Our target was the probable RNA 3'-terminal phosphate cyclase-like protein of Arabidopsis thaliana. The site in question was a patch of its surface where several loops ran alongside helices, and the binder was a nanobody of 118 residues.

The target sequence: MVMMKKMKGSQSFRQRLLLSTLSSTPISIDEIRADETIPGLRPHEVNLLRLLEIVTDDAVVDINETGTRLKYKPGTIVGGKNLVHSCSLSRSIGYYLEPLLLLGLFGKKPLSIRLKGITNDPRDASVDTFRSTTLNIIKRFGVPAEDLELKIEARGVAPNGGGEVLLTVPNIKTLSAVHWVEEGMVKKIRGTTFSTRVTSDFEHSMRFAARGIFNNLLPDVHIFQDHRAGAQAGKSPGYGISLAAETTTGCFISADTTVSCERPDETGELDVEKKERSPAEDTGVEVASWLLQEIEKGGVVDSTHQGLLFLLCALSEQDVSKVRVGTLSPYAVETLRNIKEFLGVKFAIKPDPLTGTVILKCTGSGLINLSRKLS

The starting nanobody: EVQLVESGGGLVQPGRSLTLSCAASGFTFSYYAYGWYRQAPGKQRELVAAISGGSTLYADSVKGRFTISRDNAKNSIYLQMNSLRPEDTALYYCARGHKYLVTYFDYWGQGTQVTVSS

Modelled complex:
């Protein structure tokens, strides 16, 4: 007989739901923004609960009138084909992709879902980063490469979105433990620019500026244009750039950003205060510089992917995983706490003073997909 | 004081081999990555090969012909150049770089001349 895990506050909402569902642990969350002018769950948080109801069977969601209390009884992860979900515009599709990638692996059926909304926004990893980096991290844990795919059908930026992606995730039995401590050397940089409802000159400017940063660093740099027109250009003007570095040992380090006119706040209301757009050249320099900073930190993943890395290690077979990362991000530290809370997995953390990196080790929880179907 | 001292350059005929050496001193050798660059007259400096730990990287123009190696006990880096061509004629530099951005070098030696001609 499983008791409800009692929790408070709005922090870690996405991870709490993810871990609740993967561990079959019912949760009760009280005091969700109870002391704020607009209390309760935000539109993207409610939308995540709707997504969970789409990809699971028999989930029970009970939200009080003000949205300040949630009782969640997780369902069985089913997956399936021909699923469609319209993501809230208060966050990007990337907000939902992160939990979906892990949930889909442990479904009864392979997952094929179409997500509609914002593809590129600076608050979440872009769909380009998911395709270039995130999927490759997951594949190191024994996930079949050809069945794990993200297709960008249309692009959309804030405030009106209009983007669409098709995510396919294989269902698996288990994740493999990893020994992943060697970063290697950066051997190539790949990137994608996009522009929606603005001149393609923004893409040229961003590529030119980014290449100016990389010209004396390495010869293998290619930044591709993803030019979309008509319905595939979404409903709002914007532009952006995503960059990924690949190392000789198969590590991927990424950075991205997007420039748009307006961005809805977390309550779904538009911010009436407009920000001046950064010049496209400055945007290219900023992302290139950010990528170099992430590379310089060391580790087998960038700081924004540390949480995912630790989740994968903790969910893997009951064997030791050992990984190297740079300075732990606040999100990564929060992830370690949530992993311990839900899975009972503890990480041993050993600094490496010679490189300024840290080694993390754990024995995976041994999550097994007992309901897996191969069709 | 950081020192990188190249040696082993010279005049060789096309198709012959040459080994360049680079002796490093003044810092902890194992903390860094290393590379060989070359600069032909009137041209920009280009990466030839790089090594960090056990990982290596080569320019396309030298793959299969050149081999970079290191000897941590001797604080030395080597470049074995086989099947030399006239277009390999250049001043060859040893460089020290960041372990993860080996193509971003912060210190350079003085260089050693390699001339390939009949």

All structures and outcomes here were computed, and none was measured. Each mutant was built on the best design so far, the baseline, and compared with it. Mutations were always in the binder, numbered sequentially rather than by an antibody scheme.

The first mutant combined S52M and T56I in the CDR2 loop, and it scored just as poorly as the starting nanobody. Neither design had a reliable placement on the target, so there were no contacts to interpret. The baseline stood.

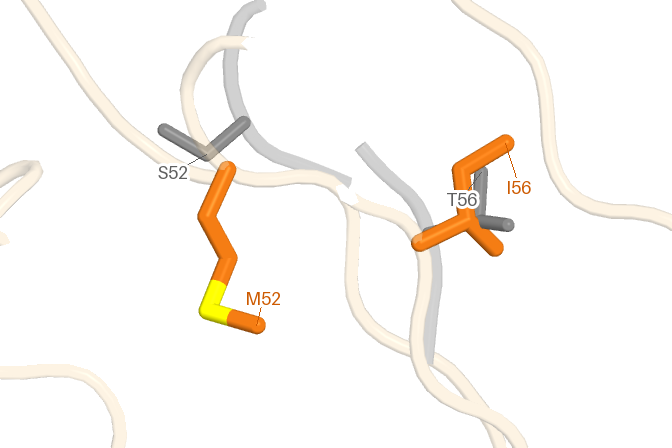
S52M and T56I, with the old binder laid onto the new pose, old side chains gray and new ones orange; target residues, blue elsewhere, are too distant to appear. In every panel, a dashed line is a polar contact in that particular model; some don't hold up in repeat predictions, and the text doesn't count them.

Next came Y31S in CDR1 with L101Y in CDR3, which made an equally poor predicted binder. One position lost an aromatic ring and the other gained one, but the docking stayed uncertain and neither mutation was kept.

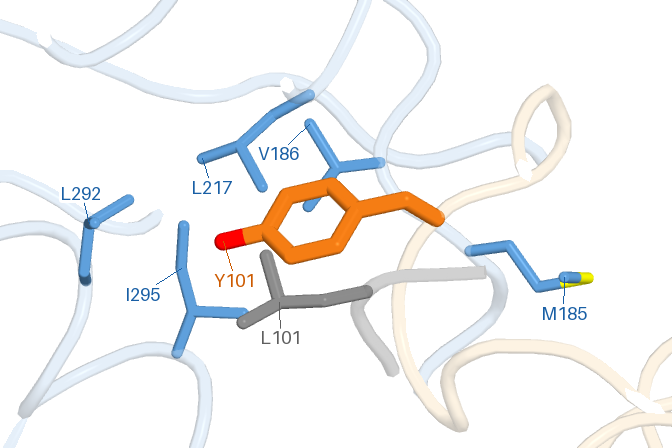
L101Y beside target M185, V186, L217, L292 and I295.

Y31S, L101F and V102I together also scored level with the baseline. Enlarging these neighbouring hydrophobic side chains in CDR3 produced no trustworthy pose, and the mutant was set aside.

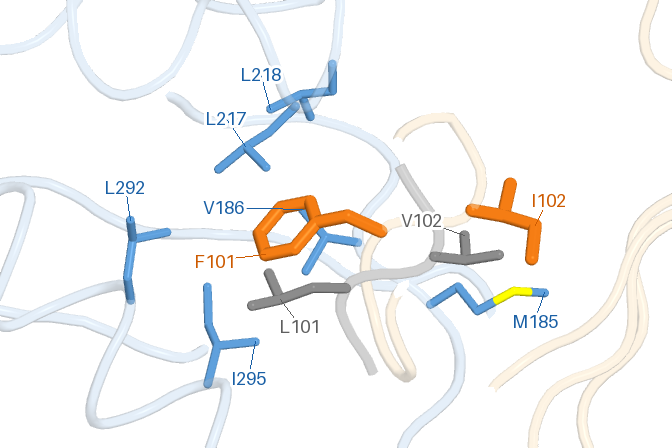
L101F and V102I near target M185, V186, L217 and L218.

Pairing Y31S with L101W scored above the baseline and replaced it. This mutant differed from the earlier tyrosine version only at binder position 101, which pointed to tryptophan as the useful difference. Its larger ring may have offered more hydrophobic surface, though the placement remained too doubtful to tell.

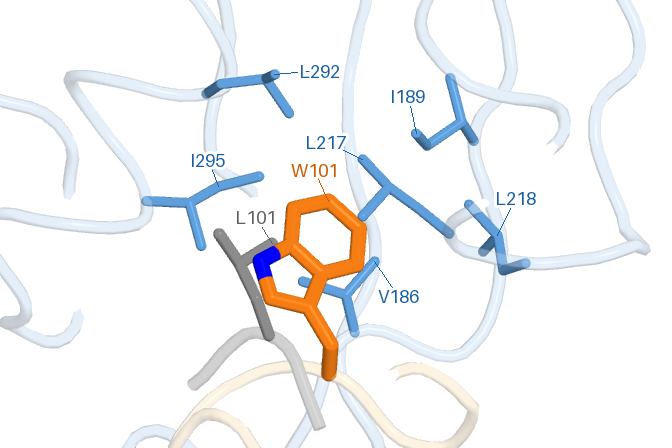
L101W among target V186, I189, L217, L218, L292 and I295.

G54K with W101L was predicted to weaken binding, and was dropped. Losing the large ring was a plausible cause, but the new lysine in CDR2 could also have mattered, and no dependable contacts separated the two.

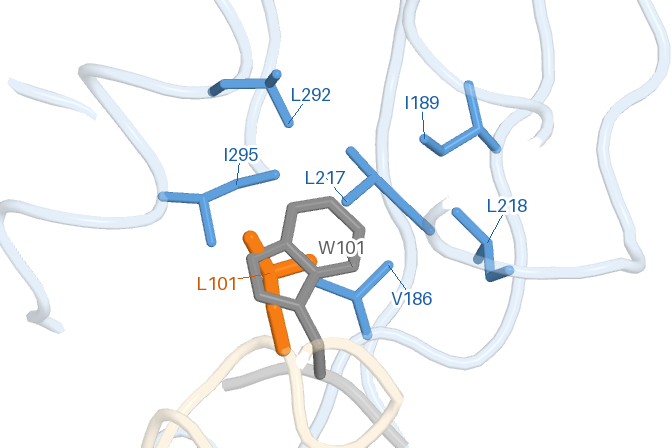
W101L with target V186, I189, L217, L218, L292 and I295.

W101I, on its own, gave a poorer predicted binder. The pose was still unresolved, but this comparison was clean: a smaller, branched hydrophobic side chain could not stand in for tryptophan, which stayed.

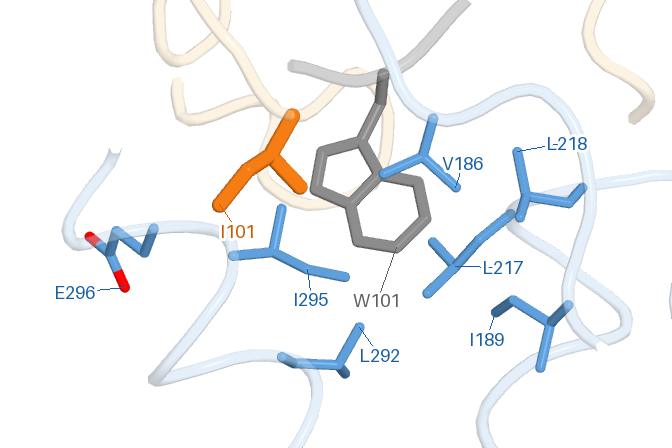
W101I near target V186, L217, L292, I295 and E296.

The combination of W101L and T103P likewise scored below the baseline and was discarded. Proline restricts a loop's backbone, but with the ring removed at the same time and no settled pose, its own effect was unknown.

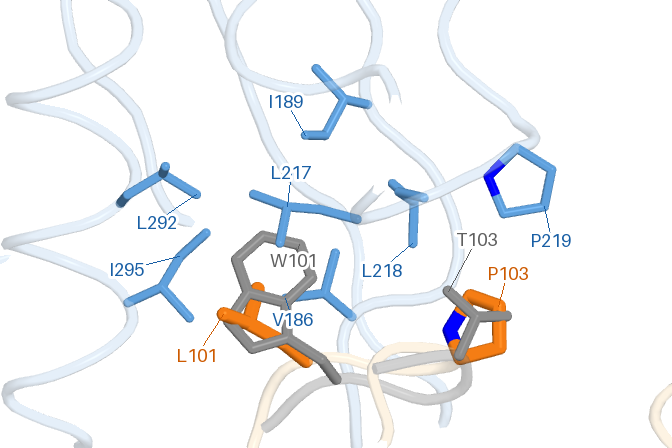
W101L and T103P beside target V186, L217, L218 and P219.

Then came H98R, W101F and Y104W, all in CDR3, and the modelled interface improved greatly. The nanobody now had a credible position on the target. Its F101 sat among target V186, L217, L218, L292 and I295, an aliphatic cluster well suited to a nonpolar ring. Binder R98 lay against target L217, while binder W104 covered target N216 and L217.

Phenylalanine at 101 had appeared earlier, in another background, without helping, so no single mutation could take the credit. All three entered the baseline.

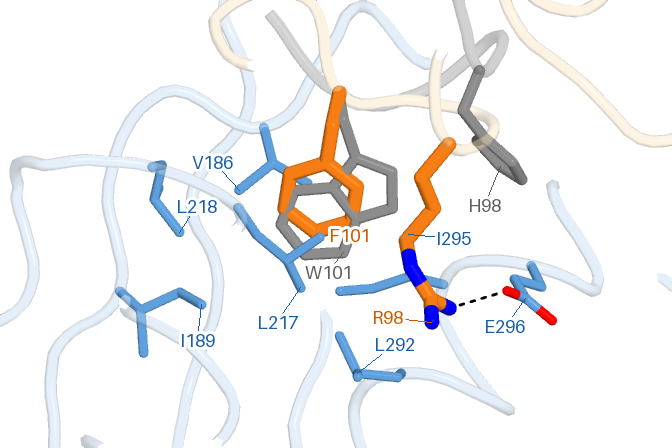
W101F and H98R with target V186, L217, L218, L292, I295 and E296.

A mutant carrying A33V, W104Y and Y107S scored slightly above that design and became the baseline. Binder V33 reached target M185, where alanine had made no lasting contact. Tyrosine at 104 kept the tryptophan's contacts with target N216 and L217 and added L218 and P219, so the smaller ring may have fitted this stretch better. Binder position 107 had no stable partner before or after.

Elsewhere, binder T103 traded a hydrogen bond to the backbone of target L217 for packing against L218, and binder A50 lost touch with target M185. Such exchanges might explain why the gain was small.

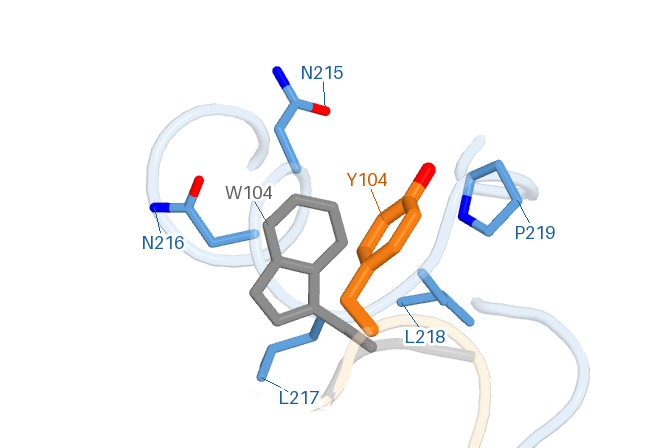
W104Y along target N215, N216, L217, L218 and P219.

V33A, S52T and S107Y were together expected to enhance affinity, and were carried forward. Threonine at binder position 52 rested on target M185 as serine had, and binder S55 now joined it there. Meanwhile, the restored A33 gave up that methionine, binder R98 lost contact with target L292, and the restored Y107 found no steady partner. Closer CDR2 packing may have outweighed the losses, but the threonine was not tested apart from the reversions.

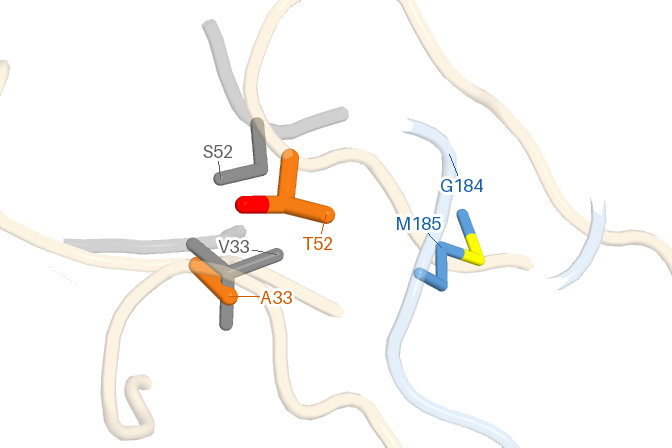
S52T and V33A beside target G184 and M185.

With T52A and L57I, the modelled interface deteriorated sharply, and the baseline was retained. Both binder positions touched target M185 before and after, so the contacts did not explain the drop. The missing hydroxyl at 52 and the altered branching at 57 were both candidates.

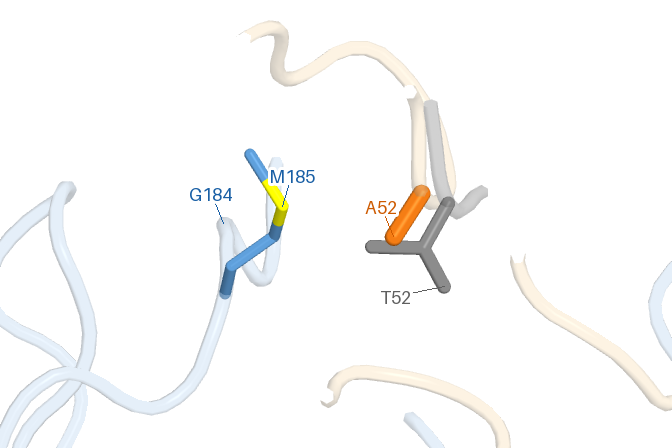
T52A next to target G184 and M185.

T52S with L57I also scored below the baseline, though less severely, and was not kept. Again both positions stayed against target M185. This mutant differed from the previous one only in having serine rather than alanine at 52, which suggested that a hydroxyl was useful there, although no hydrogen bond from it to the target appeared.

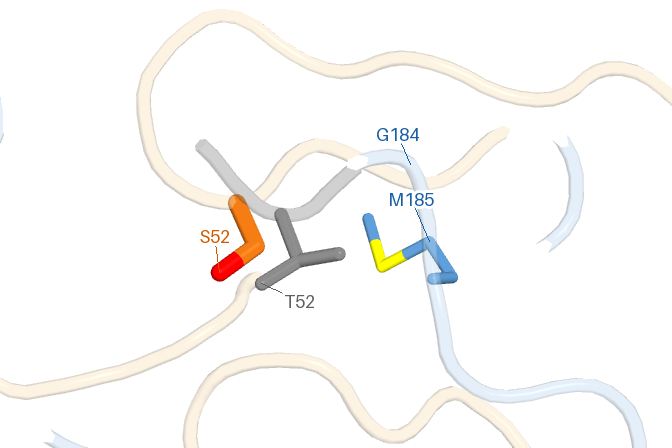
T52S next to target G184 and M185.

When T52S was paired with F105M instead, the mutant was predicted to strengthen binding and took over as the baseline. Binder S52 still lay on target M185, and neither side chain at binder position 105 held a consistent target contact. The visible change was elsewhere in CDR2. Binder S55 left target M185 and hydrogen-bonded to both the backbone and side chain of target E183, and the backbone of binder G54 bonded to that glutamate too.

A carboxylate is a good acceptor for hydroxyl and amide groups, so these bonds plausibly drove the gain. The new methionine may have acted indirectly, but its share was not isolated.

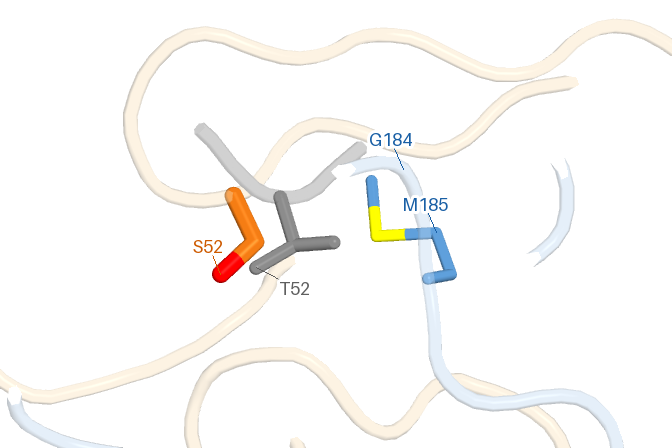
T52S with target G184 and M185 alongside.

L57V with Y107V was expected to reduce affinity, so neither was adopted. Binder L57 had spanned target M185 and T248, whereas the shorter valine reached only M185. Binder position 107 still had no regular contact, yet CDR3 shifted: Y104 lost its backbone hydrogen bond with target L217, and binder T103 bonded to that backbone in place of packing against target L218. Either disturbance could have contributed.

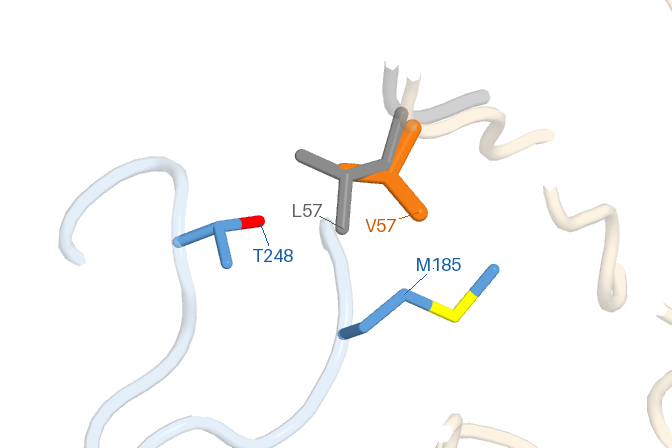
L57V beside target M185 and T248.

The single mutation T56Y left predicted binding about the same, and the baseline held. Threonine and tyrosine both merely grazed target E182 and M185, which suggested a tolerant position at the rim. The salt bridge from binder R98 to target E296 disappeared without evident cost.

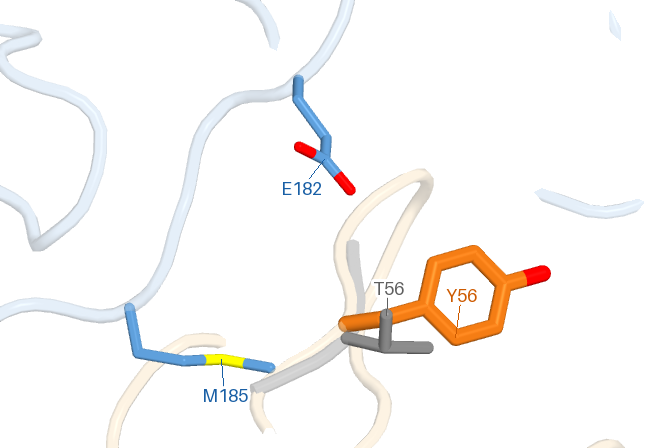
T56Y near target E182 and M185.

S31N, L57I and M105F made a far poorer predicted binder, which was rejected. Isoleucine at 57 kept target M185 but lost T248, while binder positions 31 and 105 had no persistent contacts in either form. Binder G54 and S55 lost their hydrogen bonds to target E183, and S55 returned to target M185. Those bonds had arrived with the binder's M105 and now left with it, consistent with an indirect role, although the accompanying mutations prevented a firm assignment.

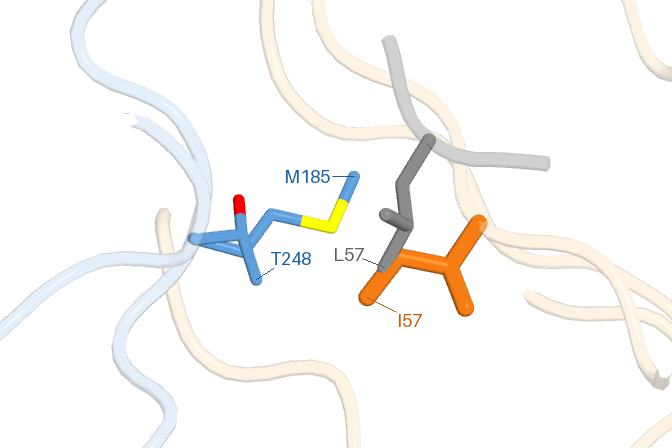
L57I beside target M185 and T248.

The best design overall was therefore the one produced by T52S with F105M. It scored far above the starting nanobody, had a confidently modelled interface, and after all the reversions differed from the start only by Y31S, H98R, L101F and F105M.

Its sequence: EVQLVESGGGLVQPGRSLTLSCAASGFTFSSYAYGWYRQAPGKQRELVAAISGGSTLYADSVKGRFTISRDNAKNSIYLQMNSLRPEDTALYYCARGRKYFVTYMDYWGQGTQVTVSS

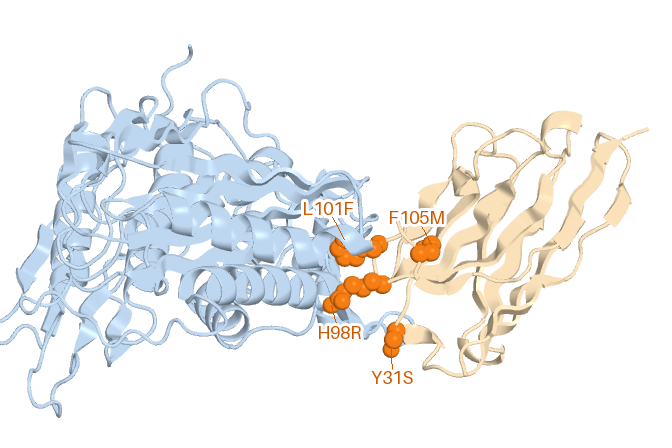
The whole final complex, with the target pale blue, the binder pale orange and side chains that differ from the start as orange spheres.

So what did this target want from a binder? The predictions favored an aromatic CDR3. Binder F101 occupied the hydrophobic cluster around target V186, L217 and I295, while binder Y104 lay along target N215 to P219 and paired backbones with L217. Binder Y100, never varied, hydrogen-bonded to target E183 and the V186 backbone. The long side chain of binder R98 packed against target L217 and L292, though its salt bridge seemed dispensable.

In CDR2, the predictions favored a small hydroxyl-bearing residue at 52 against target M185, G54 and S55 positioned to bond with target E183, and leucine at 57 reaching target M185 and T248. Methionine at binder position 105 accompanied that arrangement. The choices to avoid, by the same predictions, were alanine at 52 and probably beta-branched residues at 57, since every mutant carrying one scored lower, although always alongside other mutations.